Mutating a nanobody against an Ewingella ArsR family regulator

The target, an ArsR family transcriptional regulator from Ewingella, or possibly one domain of it: MNENDIFKALADPTRRAIFDKLVAGSMNASALREGMPITQSAMSQHLAVLRNAHLIREEKQGRFVNYDVDPDGVALIAQWLAKYRAFWPERIDSLKTLLKDME

The starting nanobody: QVQLVESGGGLVQPGGSLRLSCAASGFTFSDYIMNWYRQVPGQGLEWVTSIYPDGTTRYADSVKGRFTVSRDNPKSTVSLQMNSLKPEDTGVYYCMAVTLLGGLEKHWGQGTQVTVSS

The site centres on the end of a target helix, Asp20 to Ala24, and the following loop, Gly25 to Met27. The nanobody meets this stretch with its CDRs and framework, while CDR3 also reaches the target's Asp68, Val69 and Pro71. All structures and binding outcomes here are computed, not measured. Numbering is sequential along each chain rather than by an antibody scheme. Mutations are always in the nanobody, and each variant is built on and compared with the best design so far.

1. With Val98Phe in CDR3, predicted affinity is much lower. The valine rests against target Ala24, whereas the phenylalanine variant cannot be placed reliably. A rigid ring is probably too bulky this close to the helix.

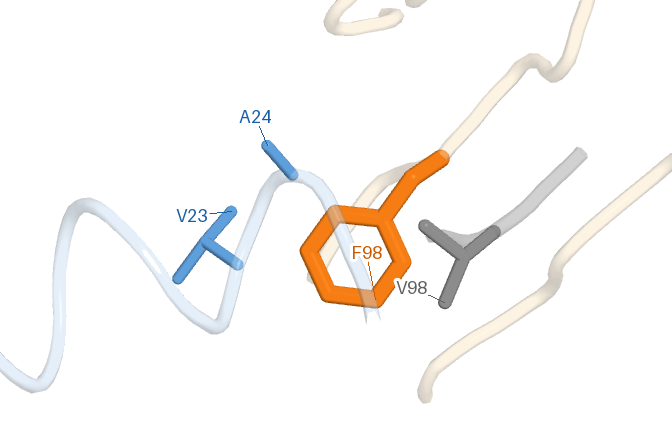
Val98Phe beside target Val23 and Ala24, with the old side chain gray, the new one orange and target residues blue. Each close-up shows one of several predicted models, with close polar atoms joined by dashes; the description keeps to bonds found in a majority of the models.

2. Leu101Phe/Leu104Gln, both in CDR3, registers as a predicted loss of affinity. Leu101 has no lasting contact, while Leu104 lies against target Val69 and Pro71. The variant finds no dependable pose. Polar glutamine may suit that nonpolar patch poorly, but either mutation could be responsible.

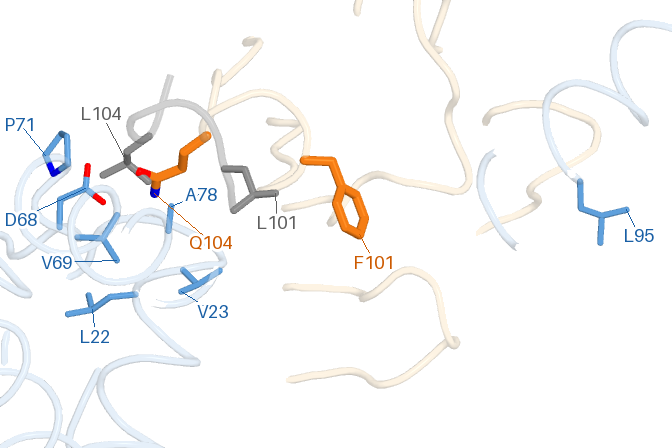
Leu101Phe/Leu104Gln with target residues including Val23, Val69 and Pro71.

3. The Tyr59Leu/Leu104Met variant is expected to bind better. In CDR2, Leu59 grazes target Glu34, where tyrosine had no steady partner. Met104 keeps target Val69 but leaves Pro71, and the nanobody's Ile33 loses target Val23. These contacts do not explain the gain. Both mutations are carried forward.

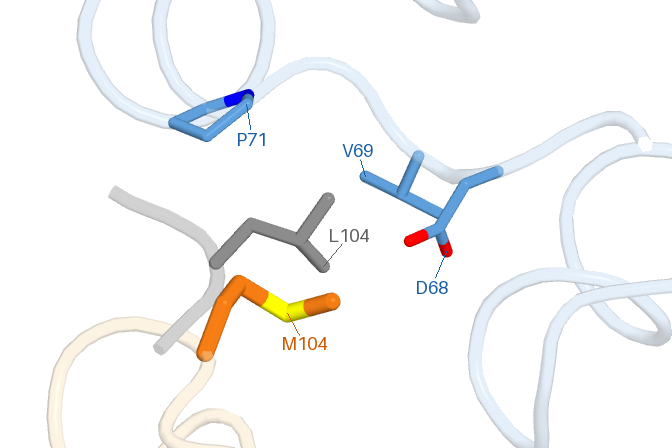
Leu104Met with target Asp68, Val69 and Pro71.

4. For Asn35Trp in CDR1, computed affinity declines sharply. The asparagine hydrogen bonds to the backbone of target Ala24, and with tryptophan no convincing complex forms. The indole probably cannot fit where the small amide reaches the main chain.

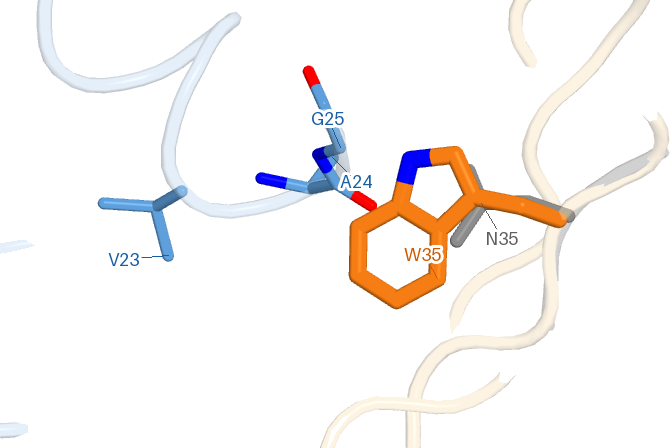
Asn35Trp laid onto the earlier design's pose, beside target Val23, Ala24 and Gly25.

5. In silico, Tyr52Arg in CDR2 improves on the best design so far. Tyrosine leans on target Ala24; arginine instead forms a salt bridge with target Asp20 and hydrogen bonds to its backbone, a plausible source of the gain. The nanobody's Ile33 also regains target Val23, and its Tyr37 adds a hydrogen bond to target Ser26. Arg52 is kept.

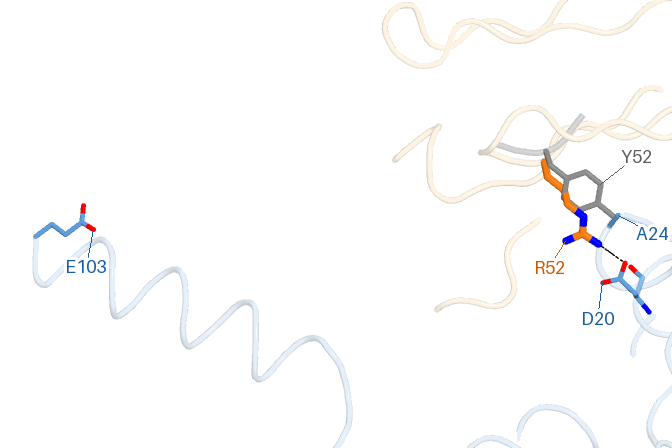
Tyr52Arg with target Asp20, Ala24 and Glu103.

6. Modelling Lys106Arg in CDR3 suggests severely impaired binding. The lysine forms a salt bridge with target Asp68, yet arginine, with the same charge, leaves the pose uncertain. Its broader guanidinium group may not fit the same geometry.

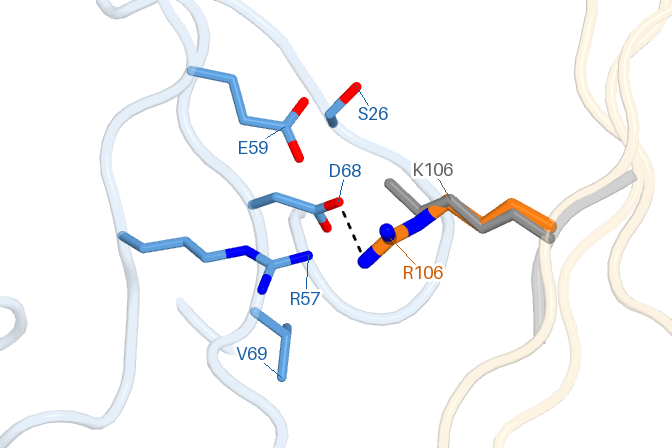
Lys106Arg with target residues including Glu59 and Asp68.

7. Once Met104Trp is in the sequence, predicted affinity is about unchanged. Methionine now lies against target Val69 and Pro71, and tryptophan trades Pro71 for Val23. This patch seems to accept different hydrophobic shapes without rewarding size. Met104 stays.

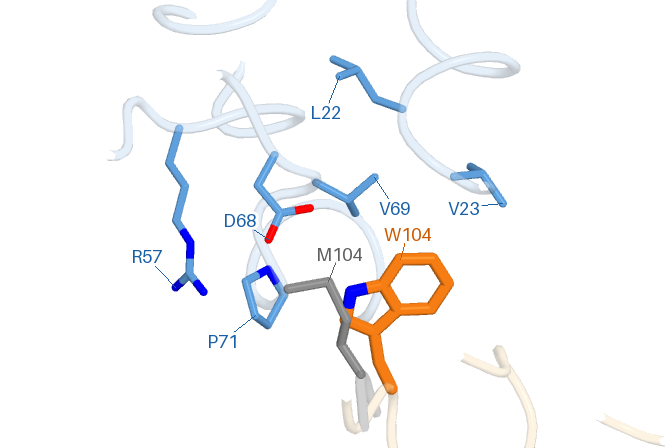
Met104Trp with target residues including Val23, Val69 and Pro71.

8. Leu59Tyr/Val98Tyr comes out as a large predicted loss. Leu59 only brushes target Glu34, and Val98 target Val23 and Ala24; the variant has no trustworthy pose. The mutations are not separated, but the result echoes Val98Phe and suggests that rings fit poorly at 98.

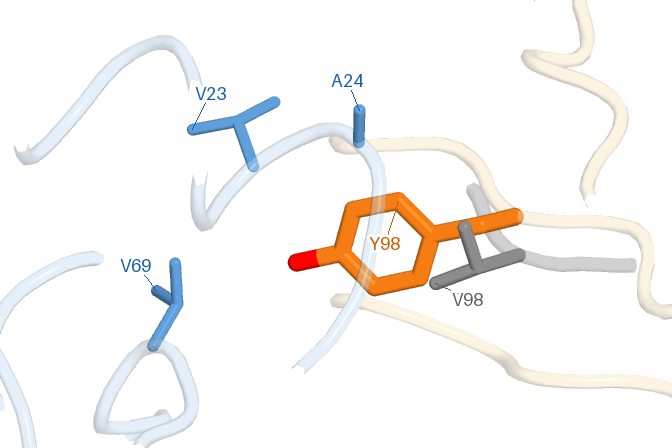
Val98Tyr with target Val23, Ala24 and Val69.

9. The Arg52Tyr/Leu59Tyr variant is predicted to bind worse. Position 52 gives up its salt bridge and hydrogen bond with target Asp20 and returns to Ala24, while either residue at 59 just skims target Glu34. Losing Asp20 is the likelier cause, in line with variant 5.

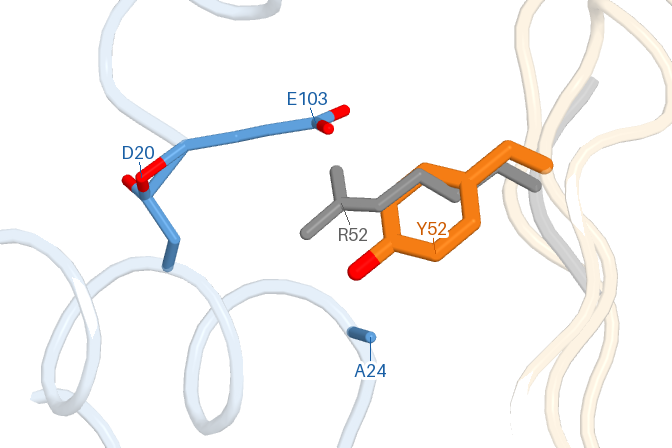
Arg52Tyr with target Asp20, Ala24 and Glu103.

10. For Ser50Gly in CDR2, modelled affinity falls. Serine makes slight contact with target Ala24 and glycine none that persists; the nanobody's Met104 also slips off target Pro71. Glycine's flexibility may loosen the binding surface, which could matter more than the small contact lost.

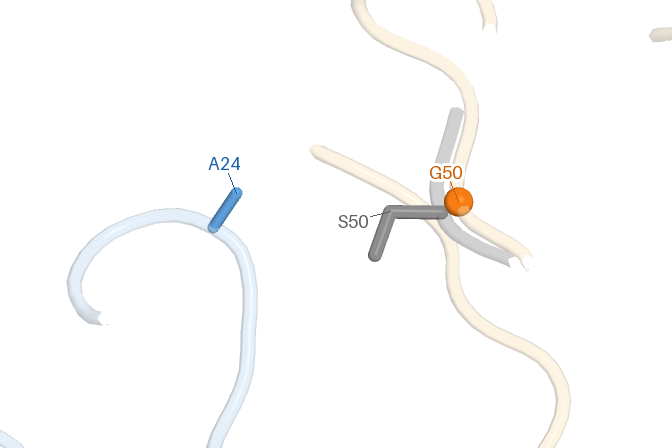
Ser50Gly beside target Ala24.

11. By computation, Arg58Ala/Leu59Phe in CDR2 binds less well than the best design so far. Arg58 lies against target Lys21 despite their like charges, and alanine loses that contact. Phe59, like leucine, only grazes target Glu34. The arginine's packing may outweigh the repulsion, though its role is not isolated.

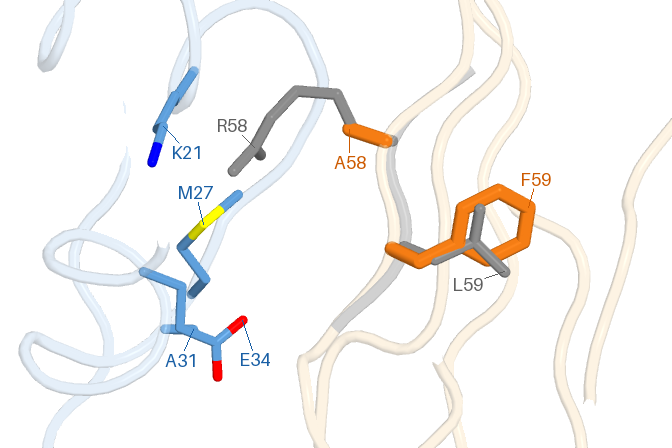
Arg58Ala/Leu59Phe with target Lys21, Met27, Ala31 and Glu34.

12. When Ser50Asp/Arg52His is modelled, binding appears greatly weakened. Ser50 sits lightly against target Ala24 and Arg52 holds target Asp20, but the variant cannot be positioned with confidence. Histidine is shorter and mostly neutral, and aspartate brings negative charge near an acidic residue, so either could contribute.

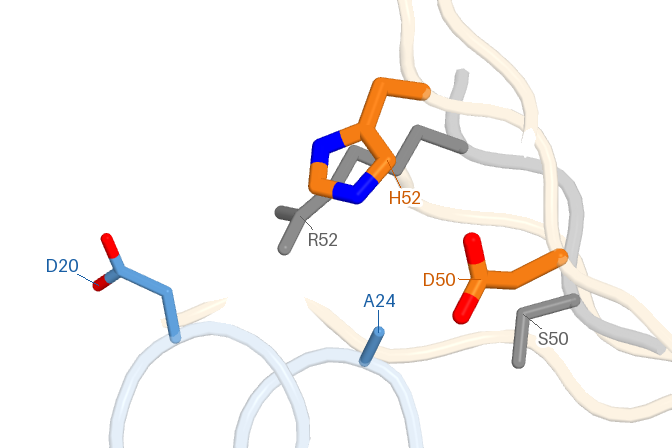
Ser50Asp/Arg52His with target Asp20 and Ala24.

13. With Ile33Val/Arg58Ala, expected affinity is lower. In CDR1, Ile33 covers target Val23 and Ala24, while the shorter valine reaches only Ala24. Ala58 again loses target Lys21. Both variants containing Ala58 fare worse, which hints that the arginine is useful without proving it.

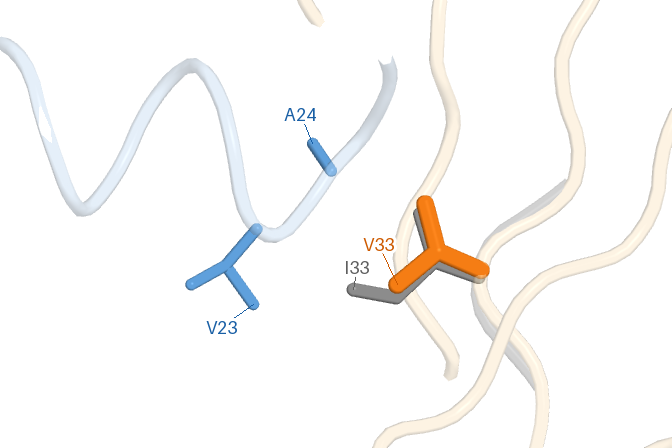
Ile33Val with target Val23 and Ala24.

14. Lys106Val gives a steep predicted drop in affinity. Valine cannot replace the salt bridge to target Asp68, and no reliable pose emerges. Taken with the arginine variant, this suggests the position needs both lysine's charge and its slender shape.

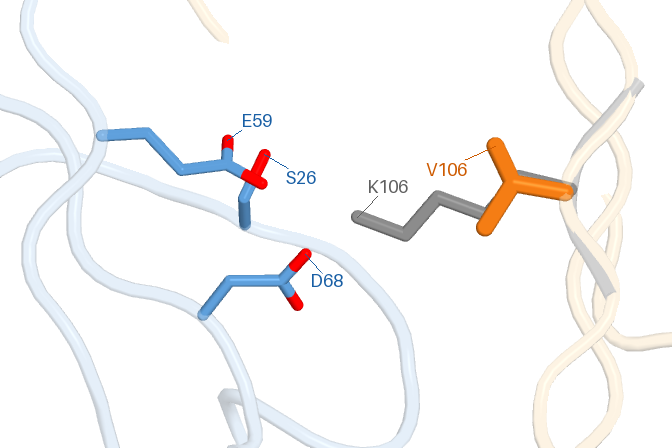
Lys106Val laid onto the earlier design's pose, with target Ser26, Glu59 and Asp68.

15. The Val98Lys variant is expected to bind more tightly. Where valine hardly reaches target Val23 and Ala24, lysine runs along Val23, hydrogen bonds to the backbone of target Leu22 and Val23, and forms a salt bridge with target Asp68. A flexible chain apparently passes where rings cannot, delivering positive charge to the carbonyls exposed at the helix end. The nanobody's Arg58 also gains a salt bridge to target Asp20 and eases its charge conflict with Lys21, while Met104 shifts from target Val69 to Asp68. Lys98 is carried forward.

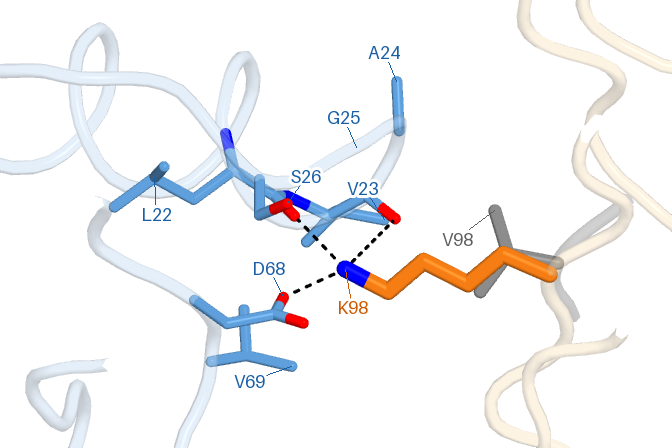
Val98Lys with target residues including Leu22, Val23 and Asp68.

16. For Lys98Ala, computed affinity declines heavily. Alanine merely brushes target Val23 and Ala24, losing the lysine's hydrogen bonds and salt bridge. The nanobody's Arg58 and Lys106 also lose salt bridges, to target Asp20 and Glu59 respectively, so Lys98 may steady the wider interface.

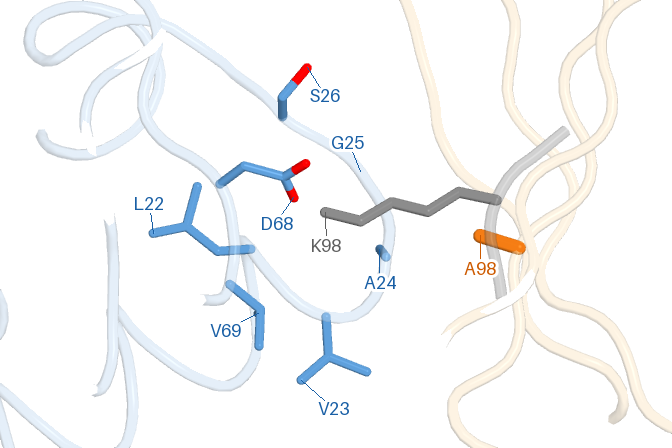
Lys98Ala with target residues including Leu22, Val23 and Asp68.

17. In silico, Leu100Thr in CDR3 falls far below the best design so far. Leucine sits firmly against target Val23, which the shorter, more polar threonine scarcely reaches, and the nanobody's Met104 loses target Asp68. Hydrophobic cover of Val23 from this position seems important.

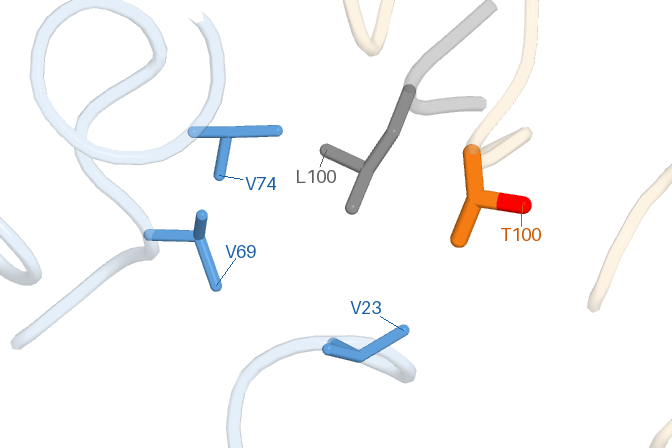
Leu100Thr with target Val23, Val69 and Val74.

18. Modelling Met104Leu leaves binding roughly unaffected. Leucine keeps target Pro71 and exchanges Asp68 for Val69, which the nanobody's Leu100 now also contacts. Arg58 loses its salt bridge to target Asp20, and Lys98 its hydrogen bond to target Val23. The tie hints that Leu59 contributed in variant 3, though the background has since changed. Met104 is retained.

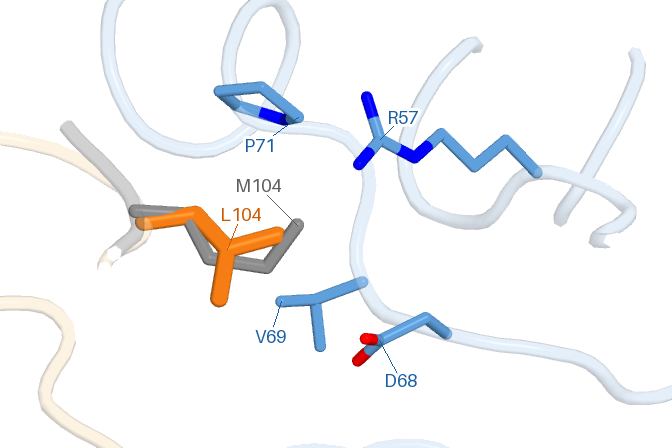
Met104Leu with target Arg57, Asp68, Val69 and Pro71.

19. With Asn35Leu/Lys98Thr, predicted affinity is far lower. Leu35 replaces the hydrogen bond to target Ala24 with nonpolar contact to Ala24 and Gly25. Thr98 retains none of the lysine's contacts, and the nanobody's Met104 moves off target Asp68 and Pro71 onto Val69. Losing Lys98 could suffice, as Lys98Ala shows, so the effect of Leu35 remains unclear.

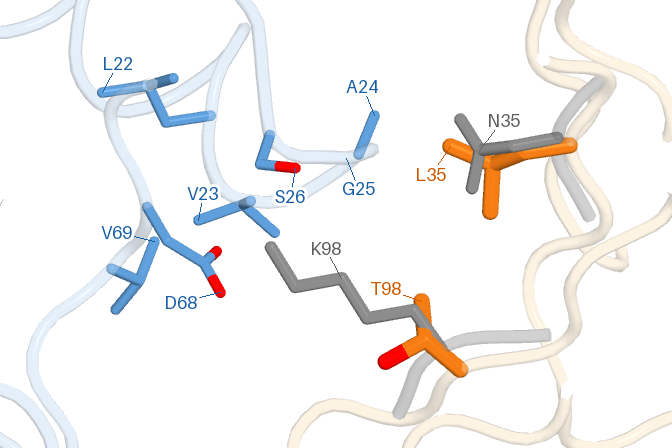
Asn35Leu/Lys98Thr with target residues including Val23, Ala24, Gly25 and Asp68.

The best design overall is variant 15, carrying Tyr52Arg/Tyr59Leu/Val98Lys/Leu104Met, with a confidently modelled interface and far better predicted binding than the start: QVQLVESGGGLVQPGGSLRLSCAASGFTFSDYIMNWYRQVPGQGLEWVTSIRPDGTTRLADSVKGRFTVSRDNPKSTVSLQMNSLKPEDTGVYYCMAKTLLGGMEKHWGQGTQVTVSS

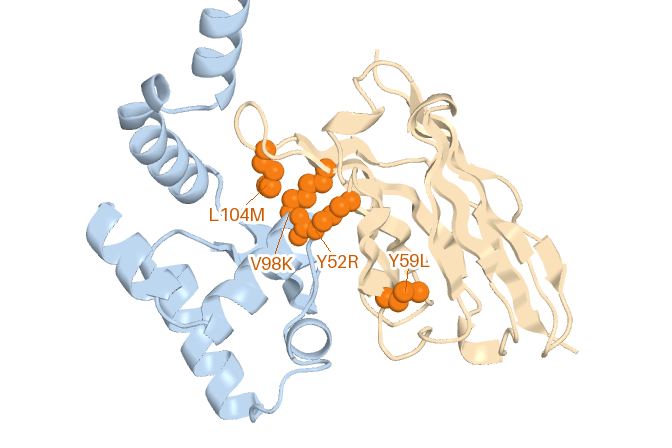
The final complex, with the target pale blue, the nanobody pale orange and side chains that differ from the start as orange spheres.

The predictions favor a binder that covers the target's Val23 and Ala24 with nonpolar side chains and meets the nearby acids with well-placed positive charges. That means lysine at 98 for the helix end and target Asp68, lysine at 106 for target Asp68 and Glu59, and arginine at 52 for target Asp20. Leucine at 100 is preferred against target Val23, as are the small polar Asn35 and Ser50 beside target Ala24. The evidence for the nanobody's Ile33, Arg58 and Leu59 is weaker, coming only from paired mutations. Position 104 accepts leucine, methionine or tryptophan.

The models argue against rings or short side chains at 98, tryptophan at 35, glycine at 50, threonine at 100, and either valine or arginine at 106. On this target, a charge appears to help only when its side chain also fits.